The binder covers a surface of the C-terminal domain of a bacterial phospholipase C from Chryseobacterium. The site is a set of strands and their adjoining loops, where aliphatic and aromatic side chains lie among charged ones. An 87-residue helical minibinder rests against it.

Target sequence: MKPPILQTHHYLVNIENNEISMMNFKNSEVDLIVYDKNAFNTKNYYFSYKLHSNDKLTHPISFGTYSYEIIGINGFVRKFKGKKKPEIEVILTNTSSKDEIKIELHNIPDENYTISLENLYEKTKKEIKSASSKYDTVINLEKTKGWYDIKIKTENNSWHFAGRTEH

Starting binder sequence: MSEEEINKIVEEVVKELVDYAEKNPFKSLDEREELAERFVKKIVKKAKLEEMFERMVKAGVKSFLALKDIMGQEKALENLLEMMKYV

Modelled complex:
Amino acid sequence: MKPPILQTHHYLVNIENNEISMMNFKNSEVDLIVYDKNAFNTKNYYFSYKLHSNDKLTHPISFGTYSYEIIGINGFVRKFKGKKKPEIEVILTNTSSKDEIKIELHNIPDENYTISLENLYEKTKKEIKSASSKYDTVINLEKTKGWYDIKIKTENNSWHFAGRTEH
Amino acid sequence: MSEEEINKIVEEVVKELVDYAEKNPFKSLDEREELAERFVKKIVKKAKLEEMFERMVKAGVKSFLALKDIMGQEKALENLLEMMKYV
């Protein structure tokens, strides 16, 4: 049996392939609400998703100026916003440890490209410098007992990940 | 403070929050955020939680407000109380 690196942490919610990707790795159902803040006061303002165990669902993103908020139980929040389609891909994923999350950056331009990572619980902010198109970092959550609140920003886009790894 | 004492505080404040929200329907996510912050401060103060946990409690109350009408208030409250065990 493979070590189940995703079995116990979270459902994952990321921007992948121009969509909001939602994946449930828990044995129970999960409710997620996707808000499109730019569609306020319309029938497209929010969509409710119920994900069964091992479900993967997607919600299309309408780029241009965009602002999405995804909310789940137990303080789970994702906020994705920007002035245009992102140039880089920013992914939060689990590790094998309940006391860690991993942030992956892909497609980083070759030129001077400013990316900041802010850890709101630790009150730290750093500029990410990468010699390659990829950058990974692992964030330790022991001091916060699995809670995280991370904001990645570029000139035109932001990705906000908040929640708690389970156990 | 015991888990039972914290749960009682959360239940009392959430009842007040729900009553307020029913009488004052919010019109935007920003209004919901503001409402959540007000009642979070009540929980943090009454339960004598350290300031570092305020952000965590805010996340939980925000989730409660968003999900109570989807999953039902009783189940949403159960989830909030479960979360509070880790504060």
């Amino acid at each position: 049996m493979k070590p189940p690196i995703l079995q116990t942490h979270h459902y994952l919610v990321n921007i992948e392939n121009n969509e909001i990707s939602m994946m449930n790795f828990k044995n129970s159902e999960v409710d997620l609400i996707v808000y499109d803040k730019n569609a306020f006061n319309t029938k497209n303002y929010y969509f409710s998703y119920k994900l069964h165990s091992n479900d993967k669902l997607t919600h299309p993103i309408s780029f241009g100026t965009y602002s999405y908020e995804i909310i789940g139980i137990n303080g789970f929040v994702r906020k994705f916003k920007g002035k245009k389609k992102p140039e880089i891909e920013v992914i939060l994923t689990n590790t094998s440890s309940k006391d860690e999350i991993k942030i992956e950056l892909h497609n980083i331009p070759d030129e001077n490209y400013t990316i900041s990572l802010e850890n709101l619980y630790e009150k730290t902010k750093k500029e990410i410098k990468s010699a390659s198109s990829k950058y990974d970092t692992v964030i330790n959550l022991e001091k916060t007992k699995g809670w995280y609140d991370i904001k990645i920003k570029t000139e035109n886009n932001s990705w906000h990940f908040a929640g708690r790894t389970e156990h | 403070m015991s888990e039972e004492e914290i749960n009682k505080i959360v239940e009392e404040v959430v009842k007040e929050l729900v009553d307020y929200a029913e009488k004052n329907p919010f019109k935007s996510l920003d209004e919901r955020e503001e409402l959540a912050e007000r009642f979070v401060k009540k929980i943090v103060k009454k339960a004598k939680l350290e300031e570092m946990f305020e952000r965590m409690v805010k996340a939980g109350v925000k989730s409660f407000l968003a999900l109570k009408d989807i999953m039902g208030q009783e189940k949403a409250l159960e989830n909030l109380l479960e979360m509070m065990k880790y504060v």

The binder's third helix runs across the target from Ile33 and Ile71, past Gly75, to Tyr121 and Asp149. Its second helix lies by the target's Tyr35 and Lys37, and its fourth by Asn74 and Trp147. All structures and outcomes here are model predictions, with no experiment behind them. Each trial makes one or two replacements in the template, meaning the best design so far, and is judged against it.

## Trial 1: position 59

We change alanine 59 to tyrosine in the third helix, where the alanine rests on the target's Gly75. When tyrosine is introduced, the predicted complex is tighter. The ring keeps that contact, reaches the target's Val77 and Ala162, and hydrogen bonds to Asp149. It probably fills space that a methyl group leaves empty while giving its hydroxyl a partner. Tyr59 joins the template.

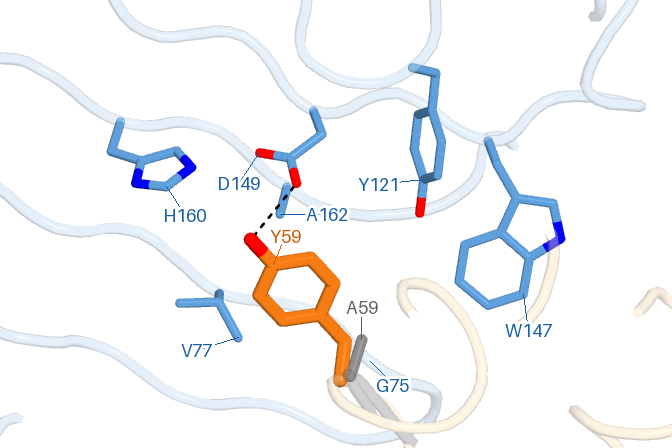
Alanine 59 to tyrosine, with the old side chain gray, the new one orange, and target residues including Gly75, Val77 and Asp149 blue. Only one of the repeated predictions is pictured each time, with dashes for its possible hydrogen bonds; the description keeps to bonds found in a majority of the models.

## Trial 2: positions 63 and 83

This trial pairs serine 63 to threonine with methionine 83 to arginine. The serine hydrogen bonds to the target backbone at Gly72 and Gly75; the methionine, in the fourth helix, lies against Asn74 and Trp147. Under these replacements, predicted binding is essentially unaffected, and the template stays. Threonine keeps only the bond to Gly75, while arginine gives up Trp147 and forms a salt bridge with the target's Glu166. Gains and losses may cancel.

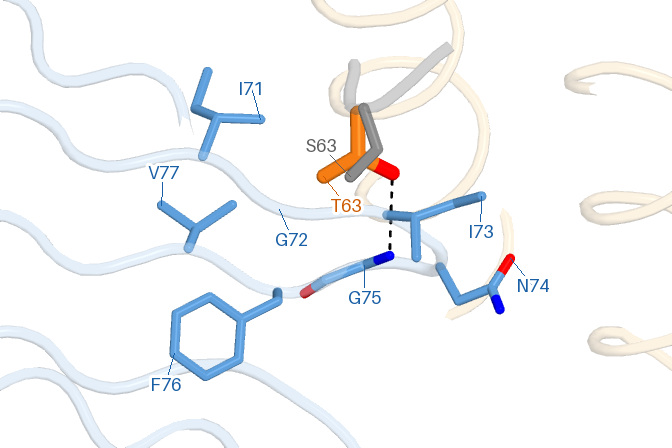
Serine 63 to threonine, beside the target's Ile71 through Val77.

## Trial 3: positions 67 and 83

Next come leucine 67 to phenylalanine and methionine 83 to threonine. The leucine, in the third helix, touches the target's Ile33, Gly72 and Ile73, and the methionine Asn74 and Trp147. One would expect this variant to bind more tightly than the template. Phenylalanine extends its reach to the target's Asp31 and Ile71, and threonine adds a hydrogen bond to Asn74. Either the fuller hydrophobic coverage or the new bond could be responsible, and both replacements are kept.

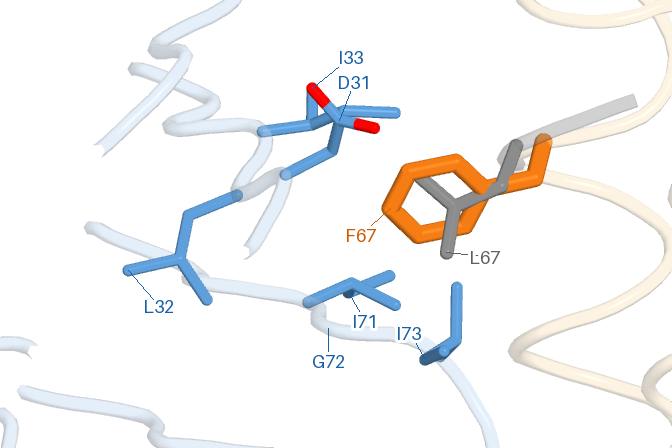
Leucine 67 to phenylalanine, with the target's Asp31, Ile33, Ile71 and Ile73.

## Trial 4: positions 52 and 55

Early in the third helix, we change methionine 52 to serine and arginine 55 to glutamate. The methionine only grazes the target's Tyr121 and Lys143, whereas the arginine lies along Leu120 and Tyr121 and pairs with Asp149. With these replacements, the modelled binder may well bind less avidly. Serine makes no lasting contact, glutamate brings negative charge beside the target's Asp149, and the binder's Tyr59 loses a hydrogen bond to the target's His160. Repulsion is a plausible cause, though the two effects are not separated. Neither replacement is kept.

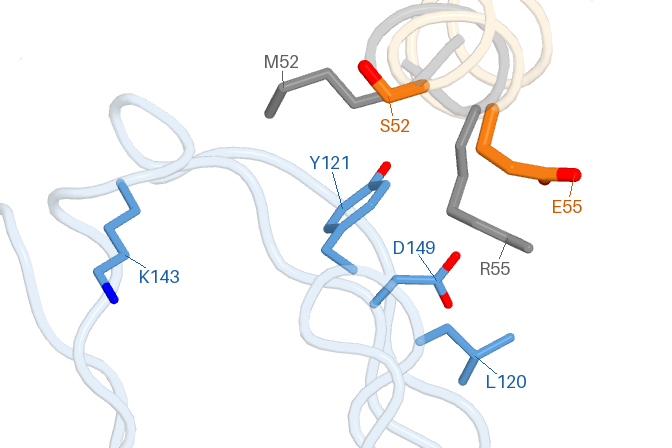
Arginine 55 to glutamate and methionine 52 to serine, with the target's Leu120, Tyr121, Lys143 and Asp149.

## Trial 5: positions 27 and 60

Here we combine lysine 27 to valine, in a loop, with glycine 60 to glutamine, in the third helix. The originals just brush the target's Phe40 and Gly75, respectively. Relative to the template, computed binding deteriorates, so the pair is dropped. Valine remains peripheral, glutamine reaches the target's Trp147, and the binder's Lys62 comes off the target's Ile71. A side chain at position 60 may disturb the seating of the helix, but valine could also contribute.

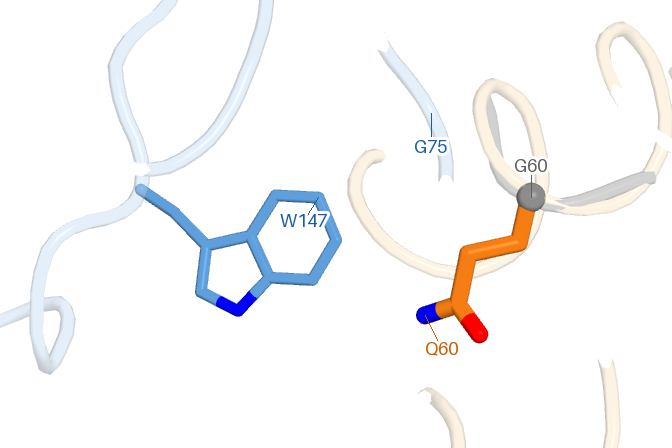
Glycine 60 to glutamine, with the target's Gly75 and Trp147.

## Trial 6: position 62

We change lysine 62 to leucine in the third helix. The lysine leans on the target's Ile71 and Val77 and forms a salt bridge with Glu69, but also sits near the positive Lys79. This replacement is predicted to strengthen binding, and it enters the template. Leucine makes only glancing contact with Ile71, so added packing hardly explains the gain. Relief from repulsion, or from the cost of partly burying a charge, may outweigh the lost salt bridge.

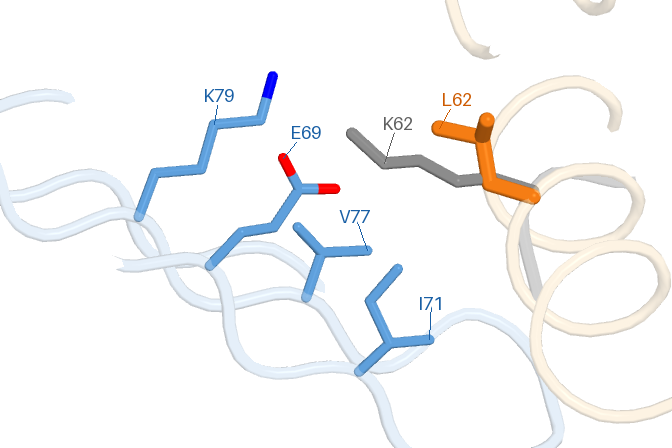
Lysine 62 to leucine, with the target's Glu69, Ile71, Val77 and Lys79.

## Trial 7: position 83

Changing threonine 83 to methionine restores the starting residue. The threonine hydrogen bonds to the target's Asn74 and touches Trp147. When methionine is reintroduced, the modelled complex is about as tight, and the template keeps Thr83. Methionine touches both residues without the hydrogen bond. That bond therefore seems dispensable, which points to the binder's Phe67 as the likelier source of the gain in trial 3.

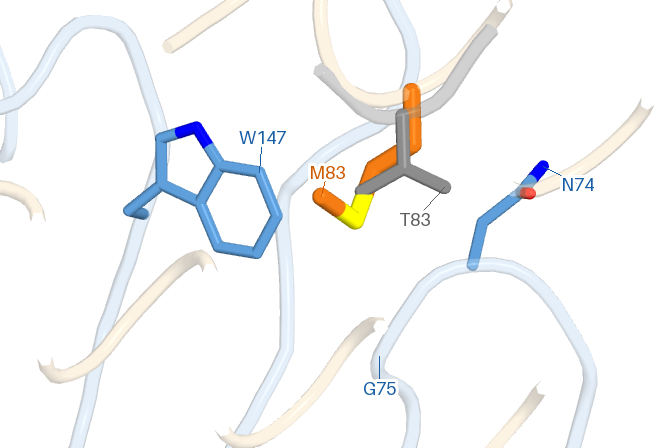
Threonine 83 to methionine, with the target's Asn74, Gly75 and Trp147.

## Trial 8: position 32

In the second helix we change arginine 32 to tryptophan; the arginine hydrogen bonds to the target's Tyr35. Under this replacement, predicted binding is worse, and the template stands. Tryptophan scarcely meets Tyr35, and the binder's Leu29 trades its packing against the target's Tyr45 for a backbone hydrogen bond. The bulky ring may unsettle its neighbours, though the contacts give no clear explanation.

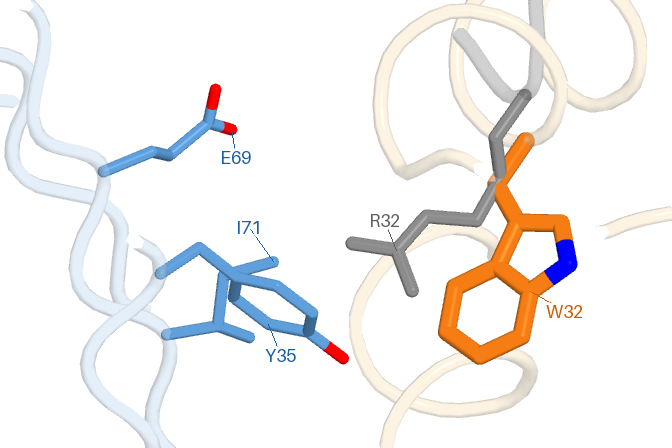
Arginine 32 to tryptophan, with the target's Tyr35, Glu69 and Ile71.

## Trial 9: positions 40 and 56

This trial joins valine 40 to alanine with methionine 56 to alanine. The valine, in the second helix, has no persistent target contact; the methionine, in the third, lies against the target's Tyr121, Thr144 and Trp147. Compared with the template, one would expect the variant to bind more tightly. Ala40 stays off the interface, while Ala56 keeps the contact with Trp147 and gains a backbone hydrogen bond with Tyr121. The binder's Arg32 also picks up a salt bridge to the target's Glu69. Smaller side chains may let the helices settle better, though neither can be credited alone. Both are carried forward.

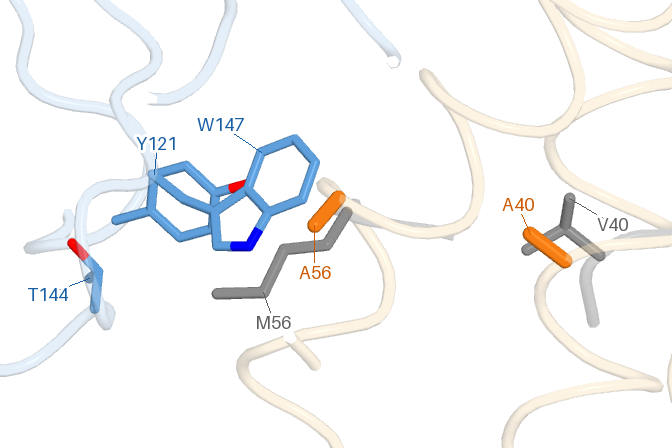
Methionine 56 to alanine and valine 40 to alanine, with the target's Tyr121, Thr144 and Trp147.

## Trial 10: positions 63 and 67

We change serine 63 to arginine and phenylalanine 67 to isoleucine. The serine bonds to the target backbone at Gly72 and Gly75, and the phenylalanine covers the patch around Ile33, Ile71 and Ile73. With this pair, the binder is predicted to bind far less avidly, and it is set aside. Arginine lies across the target's Ile71 to Ile73 but lacks the bond to Gly75, and isoleucine merely skims Ile33. Crowding a snug site while uncovering the hydrophobic patch beside it could explain so large a loss.

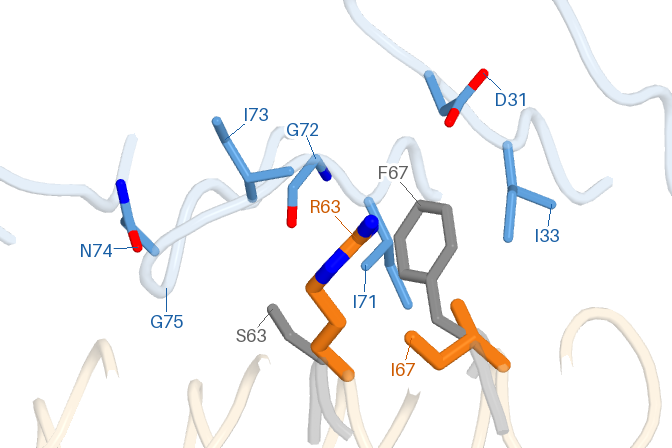
Serine 63 to arginine and phenylalanine 67 to isoleucine, with the target's Asp31, Ile33 and Ile71 through Gly75.

## Trial 11: positions 26 and 32

The replacements are phenylalanine 26 to histidine and arginine 32 to tyrosine. The loop phenylalanine grazes the target's Phe40, and the arginine now engages both Tyr35 and Glu69. Relative to the template, computed binding persists about unchanged, so neither is adopted. Neither new side chain holds a steady target contact. The arginine's interactions may be worth little, or may be offset as the binder's Ser28 settles against Phe40.

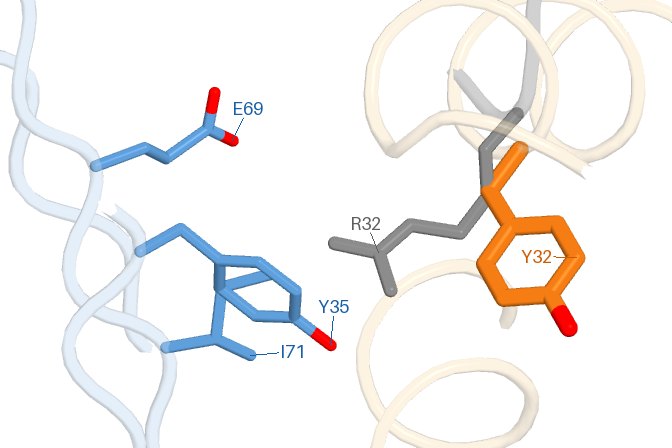
Arginine 32 to tyrosine, with the target's Tyr35, Glu69 and Ile71.

## Trial 12: positions 53 and 87

We change phenylalanine 53 to alanine in the third helix and valine 87 to leucine at the C-terminus. The ring touches the target's Thr144, Lys145 and Trp147, and the valine Trp147. The pair leaves predicted binding much as it is, and the template stays. Alanine loses the ring's contacts, while leucine makes a backbone hydrogen bond with Lys145. Either that packing matters little or the leucine compensates.

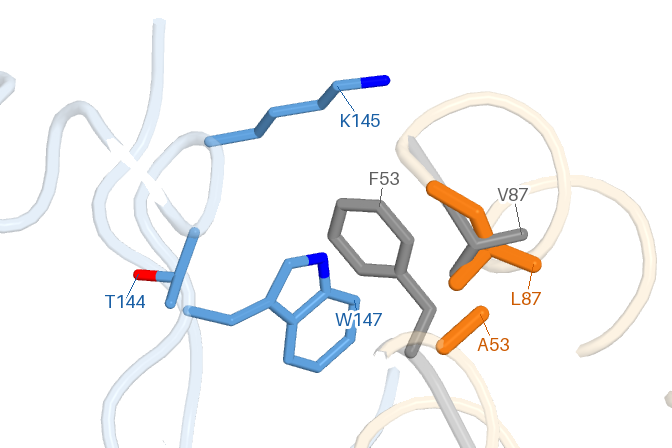
Valine 87 to leucine and phenylalanine 53 to alanine, with the target's Thr144, Lys145 and Trp147.

## Trial 13: positions 53 and 55

Now phenylalanine 53 to valine accompanies arginine 55 to tryptophan. The ring sits on the target's Thr144, Lys145 and Trp147; the arginine touches Leu120 and Tyr121 and pairs with Asp149. When both are introduced, the predicted complex is weaker, and neither is kept. Valine loses touch with the target, and tryptophan preserves the arginine's packing but cannot form its salt bridge. Since losing the ring is tolerated in trial 12, the missing charge pair is the likelier cause.

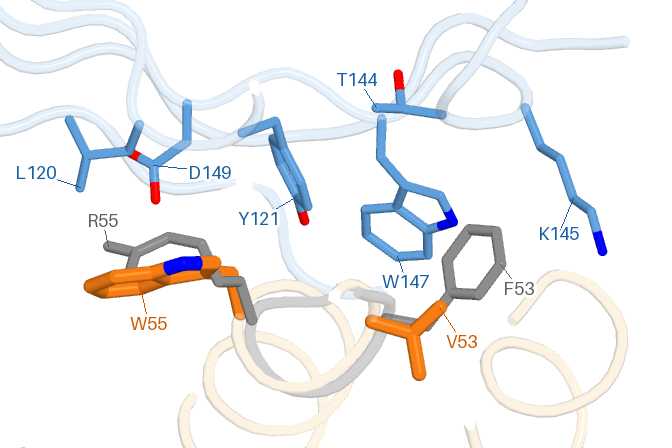
Arginine 55 to tryptophan and phenylalanine 53 to valine, with target residues including Leu120, Tyr121, Trp147 and Asp149.

## Trial 14: position 83

We change threonine 83 to glutamine, where the threonine bonds to the target's Asn74 and rests on Trp147. Under this replacement, modelled binding is essentially unaffected, so threonine stays. Glutamine touches both residues without the hydrogen bond, again suggesting a permissive position.

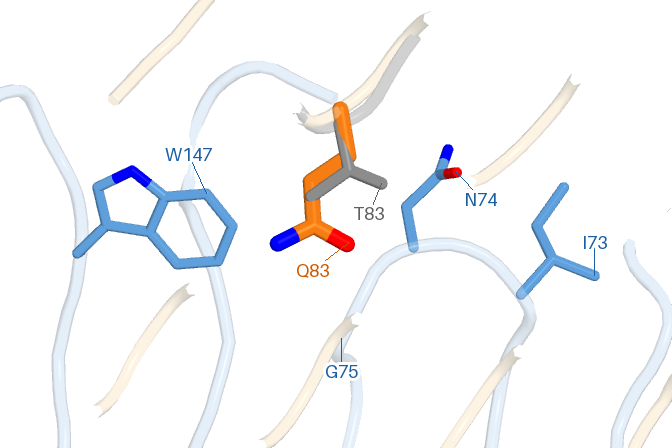
Threonine 83 to glutamine, with the target's Ile73, Asn74, Gly75 and Trp147.

## Trial 15: position 27

Changing lysine 27 to arginine alters a loop residue that only brushes the target's Phe40. One would expect this variant to bind about as tightly as the template, which is retained. Arginine is just as peripheral and carries the same charge, so the target probably sees little difference.

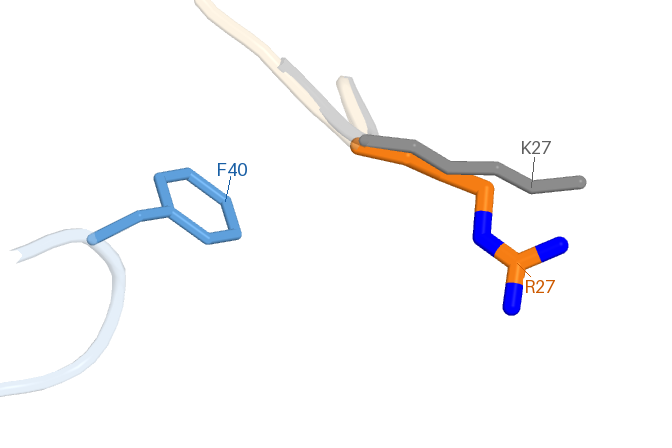
Lysine 27 to arginine, with the target's Phe40.

## Trial 16: position 32

We change arginine 32 to methionine, where the arginine hydrogen bonds to the target's Tyr35 and pairs with Glu69. With methionine, the modelled binder may well bind just as before, and the template stands. The new side chain hardly reaches Tyr35. The arginine's polar contacts thus look dispensable, and tryptophan's penalty in trial 8 more likely reflects its bulk or shape.

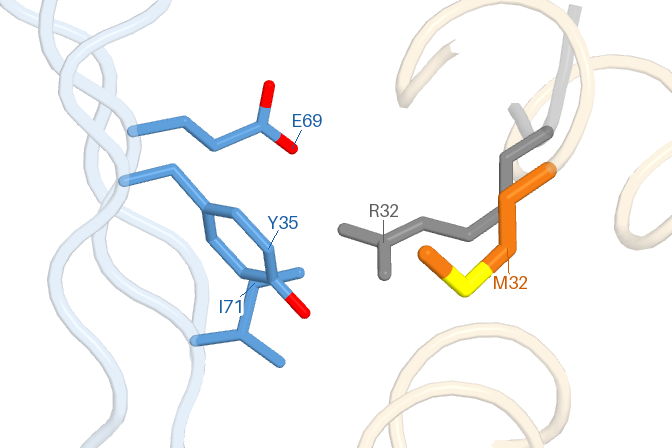
Arginine 32 to methionine, with the target's Tyr35, Glu69 and Ile71.

## What the predictions favor

The best design is the template from trial 9, predicted to bind far better than the start. It carries Ala40, Ala56, Tyr59, Leu62, Phe67 and Thr83.

Final binder sequence: MSEEEINKIVEEVVKELVDYAEKNPFKSLDEREELAERFAKKIVKKAKLEEMFERAVKYGVLSFLAFKDIMGQEKALENLLETMKYV

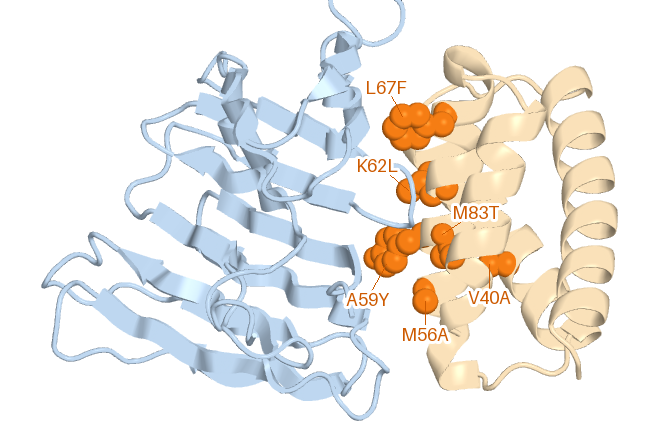
The whole final complex, with the target pale blue, the binder pale orange, and side chains that differ from the start as orange spheres.

The predictions favor an interface carried by the binder's third helix. They prefer tyrosine at 59, reaching the target's Val77 and Asp149, and leucine over lysine at 62, near the target's Lys79; both preferences rest on single replacements. Paired replacements suggest an aromatic ring at 67 over the target's isoleucine patch, a small hydroxyl side chain at 63 against its glycine-containing loop, and a positive charge at 55 facing its Asp149. Alanines at 40 and 56 are favored together. Binder position 83 accepts varied side chains, as does 32, apart from tryptophan.

The changes to avoid, with the caution that each comes alongside another, are removing or reversing the charge at 55, putting glutamine in place of glycine at 60, and above all combining a long charged residue at 63 with loss of the ring at 67.